# Mutating a minibinder against a polymerase nucleotidyl transferase domain

The target was a polymerase nucleotidyl transferase domain-containing protein from the PVC group.

Target sequence: MACEQAAAVYGESAMRLEELKKHTKRLCEEQHVRRLDLFGSRARHDARKGSDYDFVAEFEQLAPEEFGRYYFDLLHGLEDMLHAPVDLLTYEGIRKPALRENIERQRVKIYERQD

Starting binder: RRELLRLAEEIVENAEKGNTDATIELIRRFIDMFPDDDDDDADNLFYIVSYHLGGSSPEAREALAAFQ

Folding the sequences together gives this model.
Amino acid sequence: MACEQAAAVYGESAMRLEELKKHTKRLCEEQHVRRLDLFGSRARHDARKGSDYDFVAEFEQLAPEEFGRYYFDLLHGLEDMLHAPVDLLTYEGIRKPALRENIERQRVKIYERQD
Amino acid sequence: RRELLRLAEEIVENAEKGNTDATIELIRRFIDMFPDDDDDDADNLFYIVSYHLGGSSPEAREALAAFQ
Repeated sequence: MACEQAAAVYGESAMRLEELKKHTKRLCEEQHVRRLDLFGSRARHDARKGSDYDFVAEFEQLAPEEFGRYYFDLLHGLEDMLHAPVDLLTYEGIRKPALRENIERQRVKIYERQD
Repeated sequence: RRELLRLAEEIVENAEKGNTDATIELIRRFIDMFPDDDDDDADNLFYIVSYHLGGSSPEAREALAAFQ
């Protein structure tokens, strides 16, 4: 039941969503990510082959001089893992309430740090 | 778009290395390339660069602050 519903949301298969969660766990831990969510066409299950992956992340509280490095390392890690282009937003950087509302409406949780 | 991303990454890398002159030049190119219309990815990159530069040289921060 949950696997079939996840496939509908992800747009391809439940195995891909579970694989995505499994493979991103270590990457997110290494890059000090508090939360990672998928949104966009991949989350709405209407992606075409070759479509970008859209993620939004929240990072742990980081020093300014560390933030950019972890952001780009996360981005490259996701692209390497998925072998596809990735658009990566940050909750910290969203200025528009409408964008945040759109993301919250469609997001699929990929990773969340347990405290 | 991918060029803007590359510039943002180069800014971060050069700022970390303390290459102030290179960082300022990269910021100017970033601003010159910045889209005129709404672009959520570009806005996110502006945040990344601005926040990262909060810990770098006053010259780099001043160059970015001139951007509107």

All structures and effects on binding described here were computed, and none was measured.

## Mutant 1

The binder mutations L45->P + G54->V made predicted affinity fall sharply. L45, in helix 3, had only grazed the target's Y71 and F72, and proline made no lasting contact. The loop valine leaned on target P64, while binder L5 lost target L75. Proline lacks the amide hydrogen a helix needs, so a distorted helix 3 was the likeliest cause.

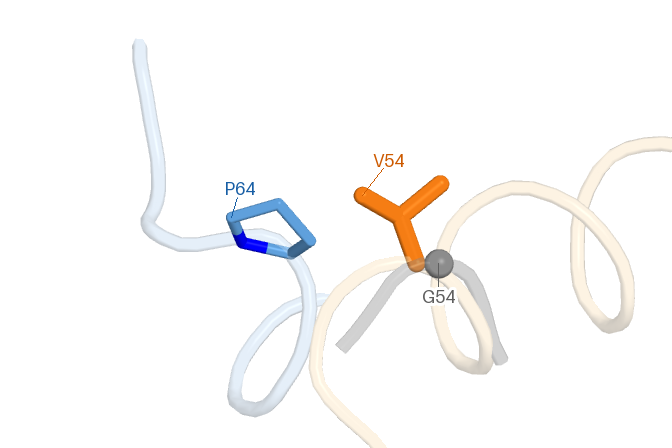
G54->V beside target P64, with the old side chain in gray, the new one in orange and the target in blue. Throughout, dashed lines are the polar contacts of just the one model drawn; the description keeps to bonds found in a majority of the models.

## Mutant 2

A8->M + Y51->E was predicted to impair binding. Binder Y51 had covered the target's P64 and F67 and hydrogen-bonded to its L62 backbone; glutamate kept only F67. Methionine reached target Y71 and F72, but binder N44 traded its hydrogen bonds to target Y71 and L88 for one to the G93 backbone. Either the lost ring or crowding by methionine could have been responsible.

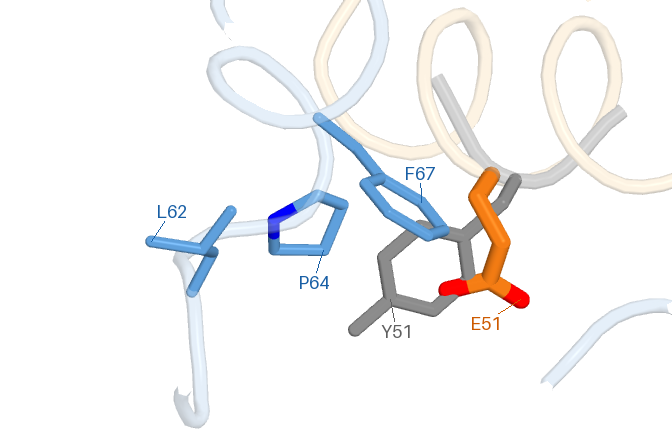
Y51->E with target L62, P64 and F67.

## Mutant 3

With A8->K + G55->A, the design was far less likely to bind, by the model, and the start remained the running best. The original residues had just brushed target F72 and P64, respectively, and the mutant could not be placed reliably. A long, charged lysine plausibly fitted badly beside the aromatic F72, although losing a flexible loop glycine may also have mattered.

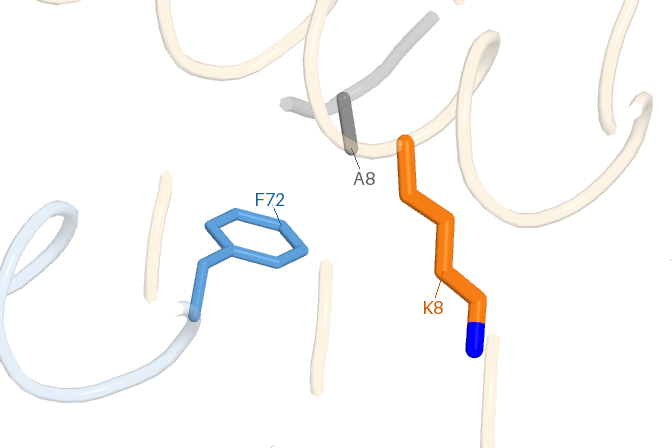
A8->K next to target F72.

## Mutant 4

Predicted affinity rose with L5->Y + I48->V, which became the running best. In helix 1, tyrosine kept leucine's contact with target L75, gave up F72 and added a hydrogen bond to D87. In helix 3, valine still lay against target F67 and Y71.

Binder A8, D41 and L45 settled onto target F72, D87 and Y71, respectively, though binder D43 lost its salt bridge to target R95. The smaller valine may have let the helices sit closer, but its share could not be separated from the tyrosine's.

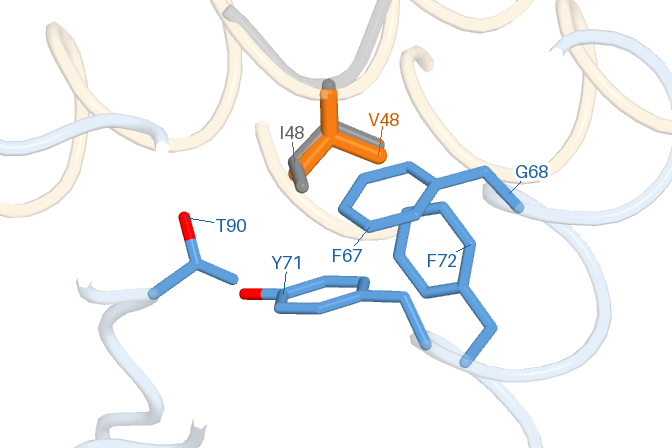
I48->V among target F67, G68, Y71, F72 and T90.

## Mutant 5

D40->Q + V48->Y was predicted to impair binding severely. Binder D40 had paired with target K96 and touched L99, while V48 had nestled against the target's F67 and Y71. No trustworthy complex emerged. Tyrosine was probably too large for the valine's space, and neutral glutamine could not have kept the salt bridge.

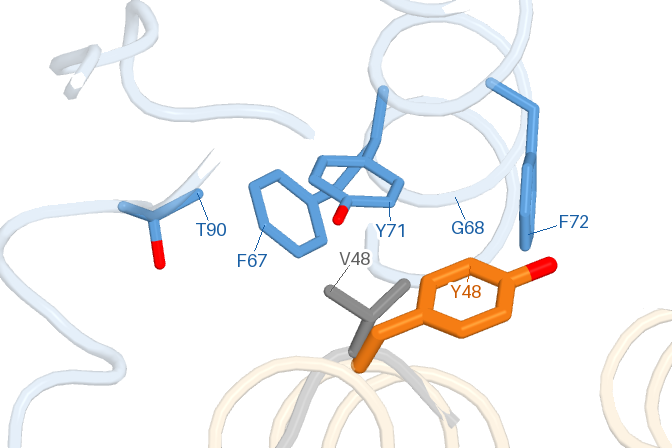
V48->Y with target F67, G68, Y71, F72 and T90.

## Mutant 6

A8->K + N44->L brought a steep fall in predicted affinity, leaving the binder's placement uncertain. Binder N44, in helix 3, had hydrogen-bonded to the target's Y71 and T90 side chains and its L88 and T90 backbone, which a leucine side chain cannot do. Binder A8 had rested on target F72, however, and lysine there had already accompanied one large drop, so either mutation might have sufficed.

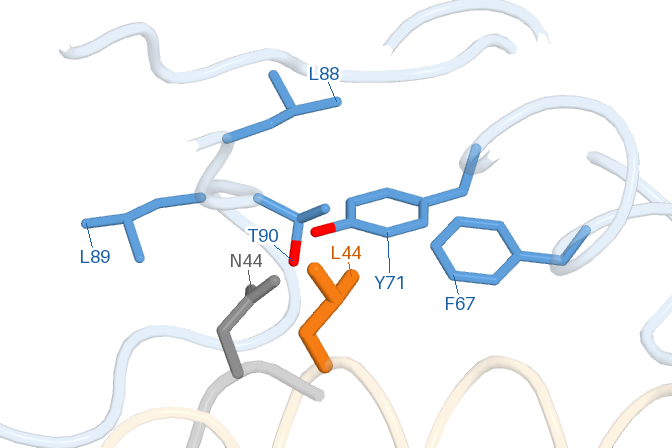
N44->L laid onto the earlier design's pose, with target F67, Y71, L88, L89 and T90.

## Mutant 7

R2->P + E16->R left predicted affinity essentially unchanged and was not kept. Proline gave up binder R2's salt bridges to target D52 and D87 and its hydrogen bond to the V86 backbone. At binder position 16, a salt bridge to target R69 became a contact between like charges. The contacts suggested a penalty that never appeared, perhaps because water screened these charges.

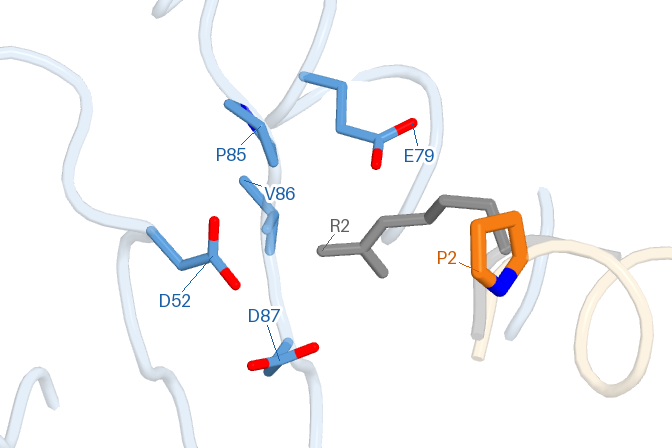
R2->P with target D52, E79, P85, V86 and D87.

## Mutant 8

The model found Y47->D + H52->E less likely to bind. Binder Y47 had spread over target F67, E92 and G93; aspartate kept only G93 and added a salt bridge to R95. Glutamate at binder position 52 held the hydrogen bond to the target's G68 backbone but lost the one to P64. Replacing two rings with acids, near target E92 and E65, probably cost more than the new bridge returned.

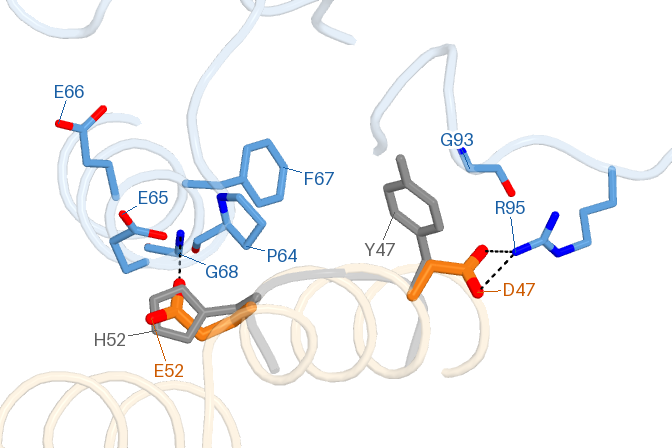
Y47->D and H52->E with target P64, E65, F67, G68, G93 and R95.

## Mutant 9

D43->E + Y47->H + Y51->K + G54->R was predicted to improve binding, and all four mutations entered the running best. The longer acid at binder position 43 reached target K96. Binder H47 hydrogen-bonded to target E92, and binder K51 formed a salt bridge with that same glutamate while its aliphatic stem preserved the contacts with target P64 and F67. Binder R54 also met P64.

Giving E92 polar partners without uncovering P64 and F67 was a reasonable explanation, though no mutation was tested alone.

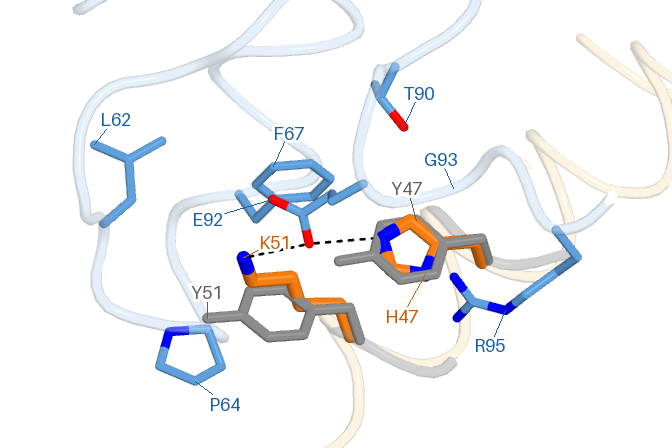
Y47->H and Y51->K with target L62, P64, F67, E92 and G93.

## Mutant 10

Predicted affinity fell heavily with R2->E + N44->L. Leucine fitted against target Y71, L89, T90 and G93, but made none of the asparagine's hydrogen bonds. Glutamate lost binder R2's salt bridges to target E79 and D87. Since removing R2 had been tolerated in mutant 7, the missing N44 network was the stronger suspect, although a new acid near the target's acids may have contributed.

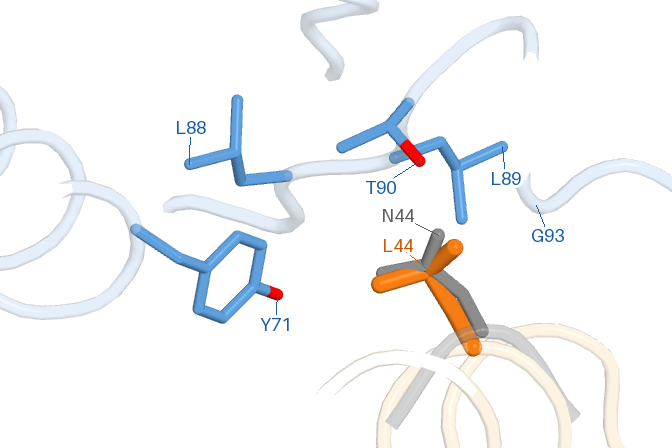
N44->L against target Y71, L88, L89, T90 and G93.

## Mutant 11

L45->M + H52->R lowered predicted affinity. Methionine touched target Y71 and F72 as leucine had. Arginine stayed beside target E65 but lost the histidine's hydrogen bonds to the E65 and G68 backbone, suggesting that fit mattered more here than opposite charge. Binder Y5 and A8 also slipped off target L75 and F72, and binder H47 lost its hydrogen bond to target E92.

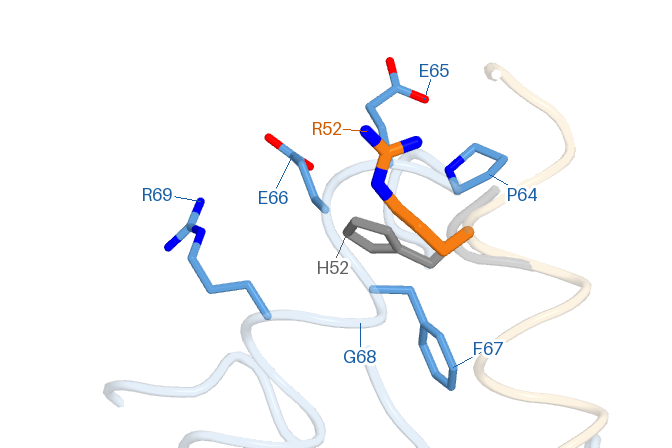
H52->R beside target residues P64 through R69.

## Mutant 12

D38->E + E43->D made no appreciable difference to predicted binding, so the running best stood. Binder loop position 38 paired with target K96 using either acid, whereas the shorter D43 lost its hold. With binder D40 also serving that lysine, a third acid was perhaps dispensable.

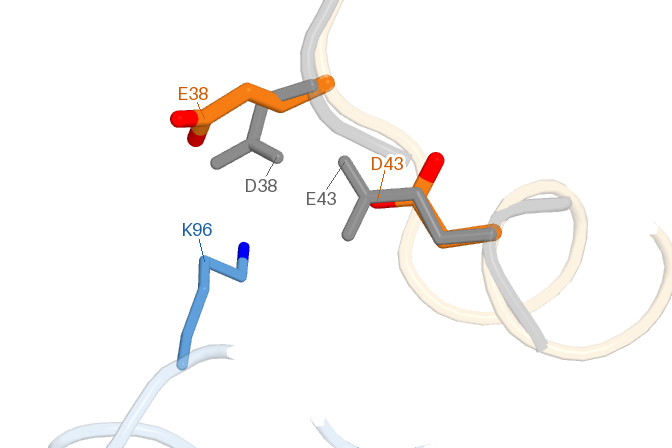
D38->E and E43->D around target K96.

## Mutant 13

G55->H + A60->I made the design more likely to bind, by the model, and both were carried forward. Where the loop glycine had made no stable contact, histidine lay against target P64 and hydrogen-bonded to E65. Binder position 60, in helix 4, stayed off the target. The histidine offered the visible explanation, but an effect of isoleucine on the binder's own fold could not be excluded.

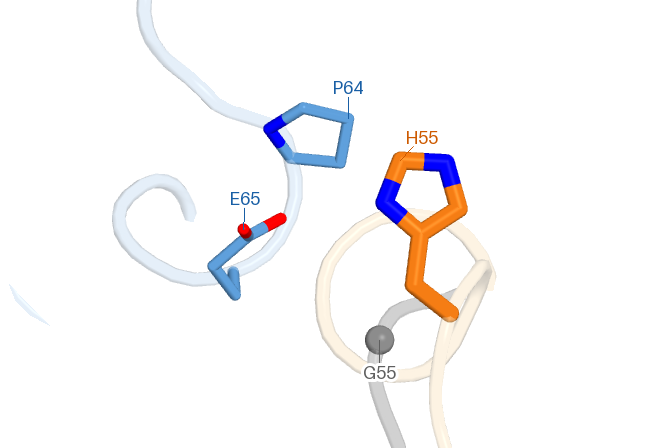
G55->H with target P64 and E65.

## Mutant 14

E9->V + N44->W was predicted to impair binding greatly, and no dependable binding mode was found. Binder E9, in helix 1, had lain across target F72 and H76, hydrogen-bonding to the latter. Valine could not supply that bond, but the greater problem was probably a bulky indole in the compact polar site of binder N44.

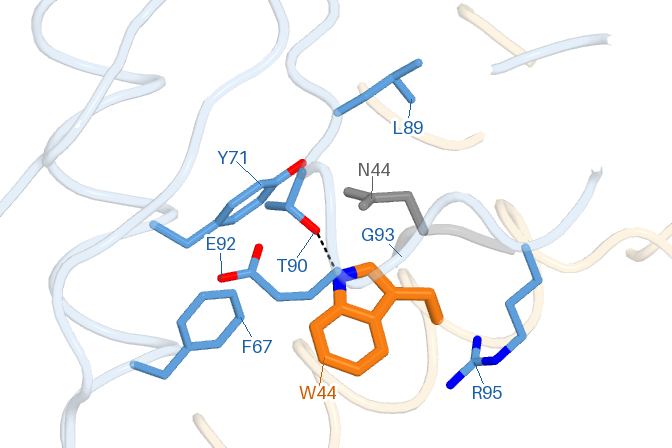
N44->W with target F67, Y71, L89, T90, E92, G93 and R95.

## Mutant 15

With E9->L + E43->D, predicted affinity held roughly level, and neither mutation was retained. Leucine covered target F72 and H76 without the hydrogen bond, implying that packing was enough at binder position 9. This time binder D43 did reach target K96.

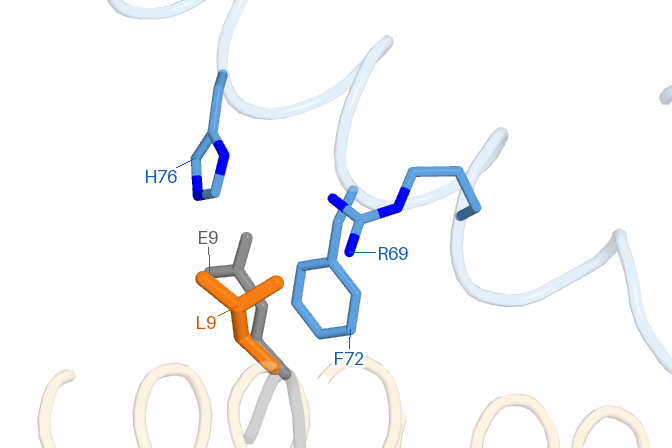
E9->L with target R69, F72 and H76.

## Mutant 16

E9->R + L45->R was far less likely to bind, according to the model. Binder R9 kept target F72 but lost H76. Binder R45 hydrogen-bonded to target Y71 and the L88 backbone while abandoning F72, and binder R2 lost its bridge to target D87. The new hydrogen bonds probably could not repay the cost of putting a charge into the aromatic patch.

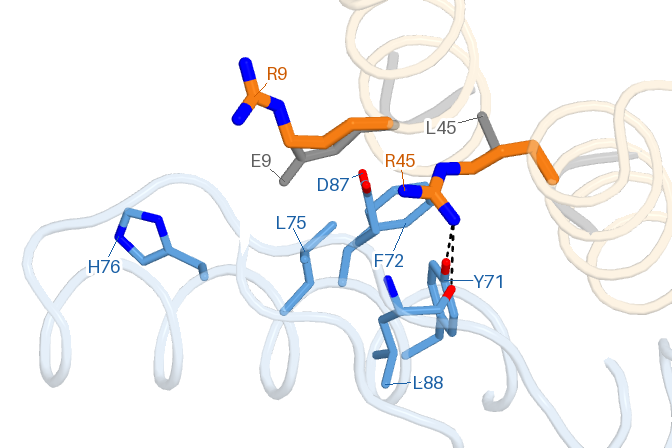
E9->R and L45->R with target Y71, F72, L75, H76, D87 and L88.

## Mutant 17

Predicted affinity hardly moved with E9->Q + E16->M, leaving the running best in place. Glutamine reproduced the contacts with target F72 and H76, hydrogen bond included, and methionine lay along target R69 as glutamate had. Neither binder position appeared to need its negative charge.

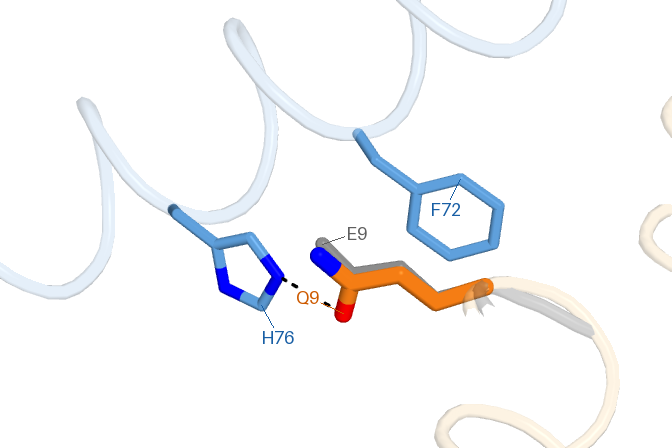
E9->Q beside target F72 and H76.

## Mutant 18

A large fall in predicted affinity followed E16->R + E43->Y + H47->N + V48->L. The first three mutations removed, in order, the contact with target R69, the salt bridge to K96 and the hydrogen bond to E92. Binder L48 additionally reached target F72, which binder L45 lost. Since changes at positions 16 and 43 had been tolerated before, disturbed central packing and the missing histidine seemed the likelier causes.

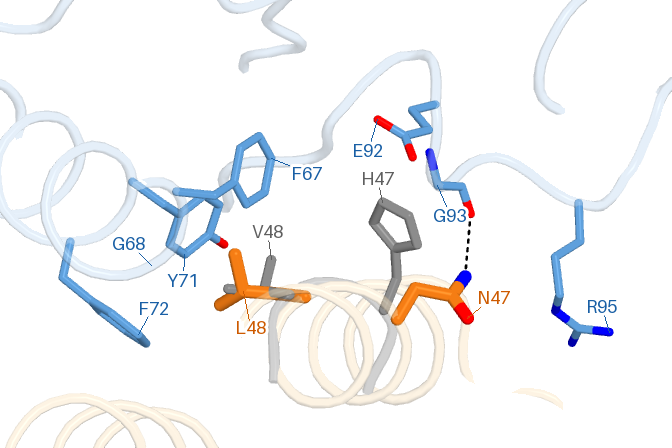
H47->N and V48->L with target F67, Y71, F72, E92, G93 and R95.

## Mutant 19

D38->E + E43->K + H47->N + R54->W was predicted to impair binding. Binder positions 38 and 43 both lost their salt bridges to target K96, and asparagine touched target G93 without engaging E92. Tryptophan preserved the contact with target P64. Weaker pairing with both K96 and E92 plausibly accounted for the decline.

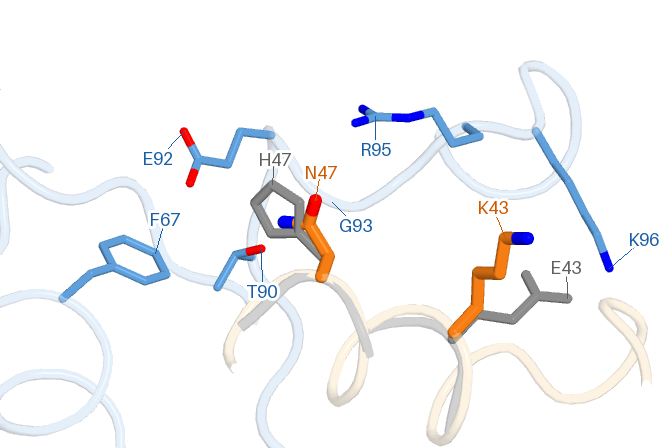
E43->K and H47->N with target F67, T90, E92, G93, R95 and K96.

## The final design

Mutant 13 was the overall best and, by the model, far more likely to bind than the start. It carried L5->Y + D43->E + Y47->H + I48->V + Y51->K + G54->R + G55->H + A60->I, and its interface was predicted with confidence.

Final binder: RRELYRLAEEIVENAEKGNTDATIELIRRFIDMFPDDDDDDAENLFHVVSKHLRHSSPEIREALAAFQ

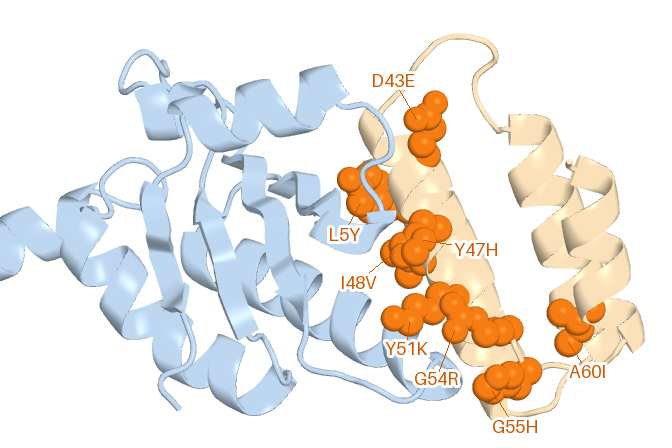
The whole final complex, with the target in pale blue, the binder in pale orange and side chains that differ from the start as orange spheres.

## What this target wants from a binder

The predictions favored compact nonpolar side chains against the target's F67, Y71 and F72, supplied by binder A8, V12, L45 and V48. Beside them they favored asparagine at binder position 44, hydrogen-bonded to target Y71, L88 and T90. Every mutant that replaced N44, enlarged A8 or V48, or altered L45 lost predicted affinity, although each also carried other changes.

Around that center, the favored binder had Y5 on target L75, H47 and K51 engaging target E92, and H52 bonding to the backbone of target E65 and G68. Its loop residues R54 and H55 covered target P64, and its acids at 38, 40 and 43 surrounded target K96, apparently with some redundancy. Binder positions 2 and 16 were more forgiving, and position 9 accepted glutamate, glutamine or leucine, each touching both target F72 and H76.

The predictions argued against charge or extra bulk in the aromatic patch, proline in helix 3, hydrophobic replacements for N44, and acids at binder positions 47, 51 and 52, near the target's own glutamates.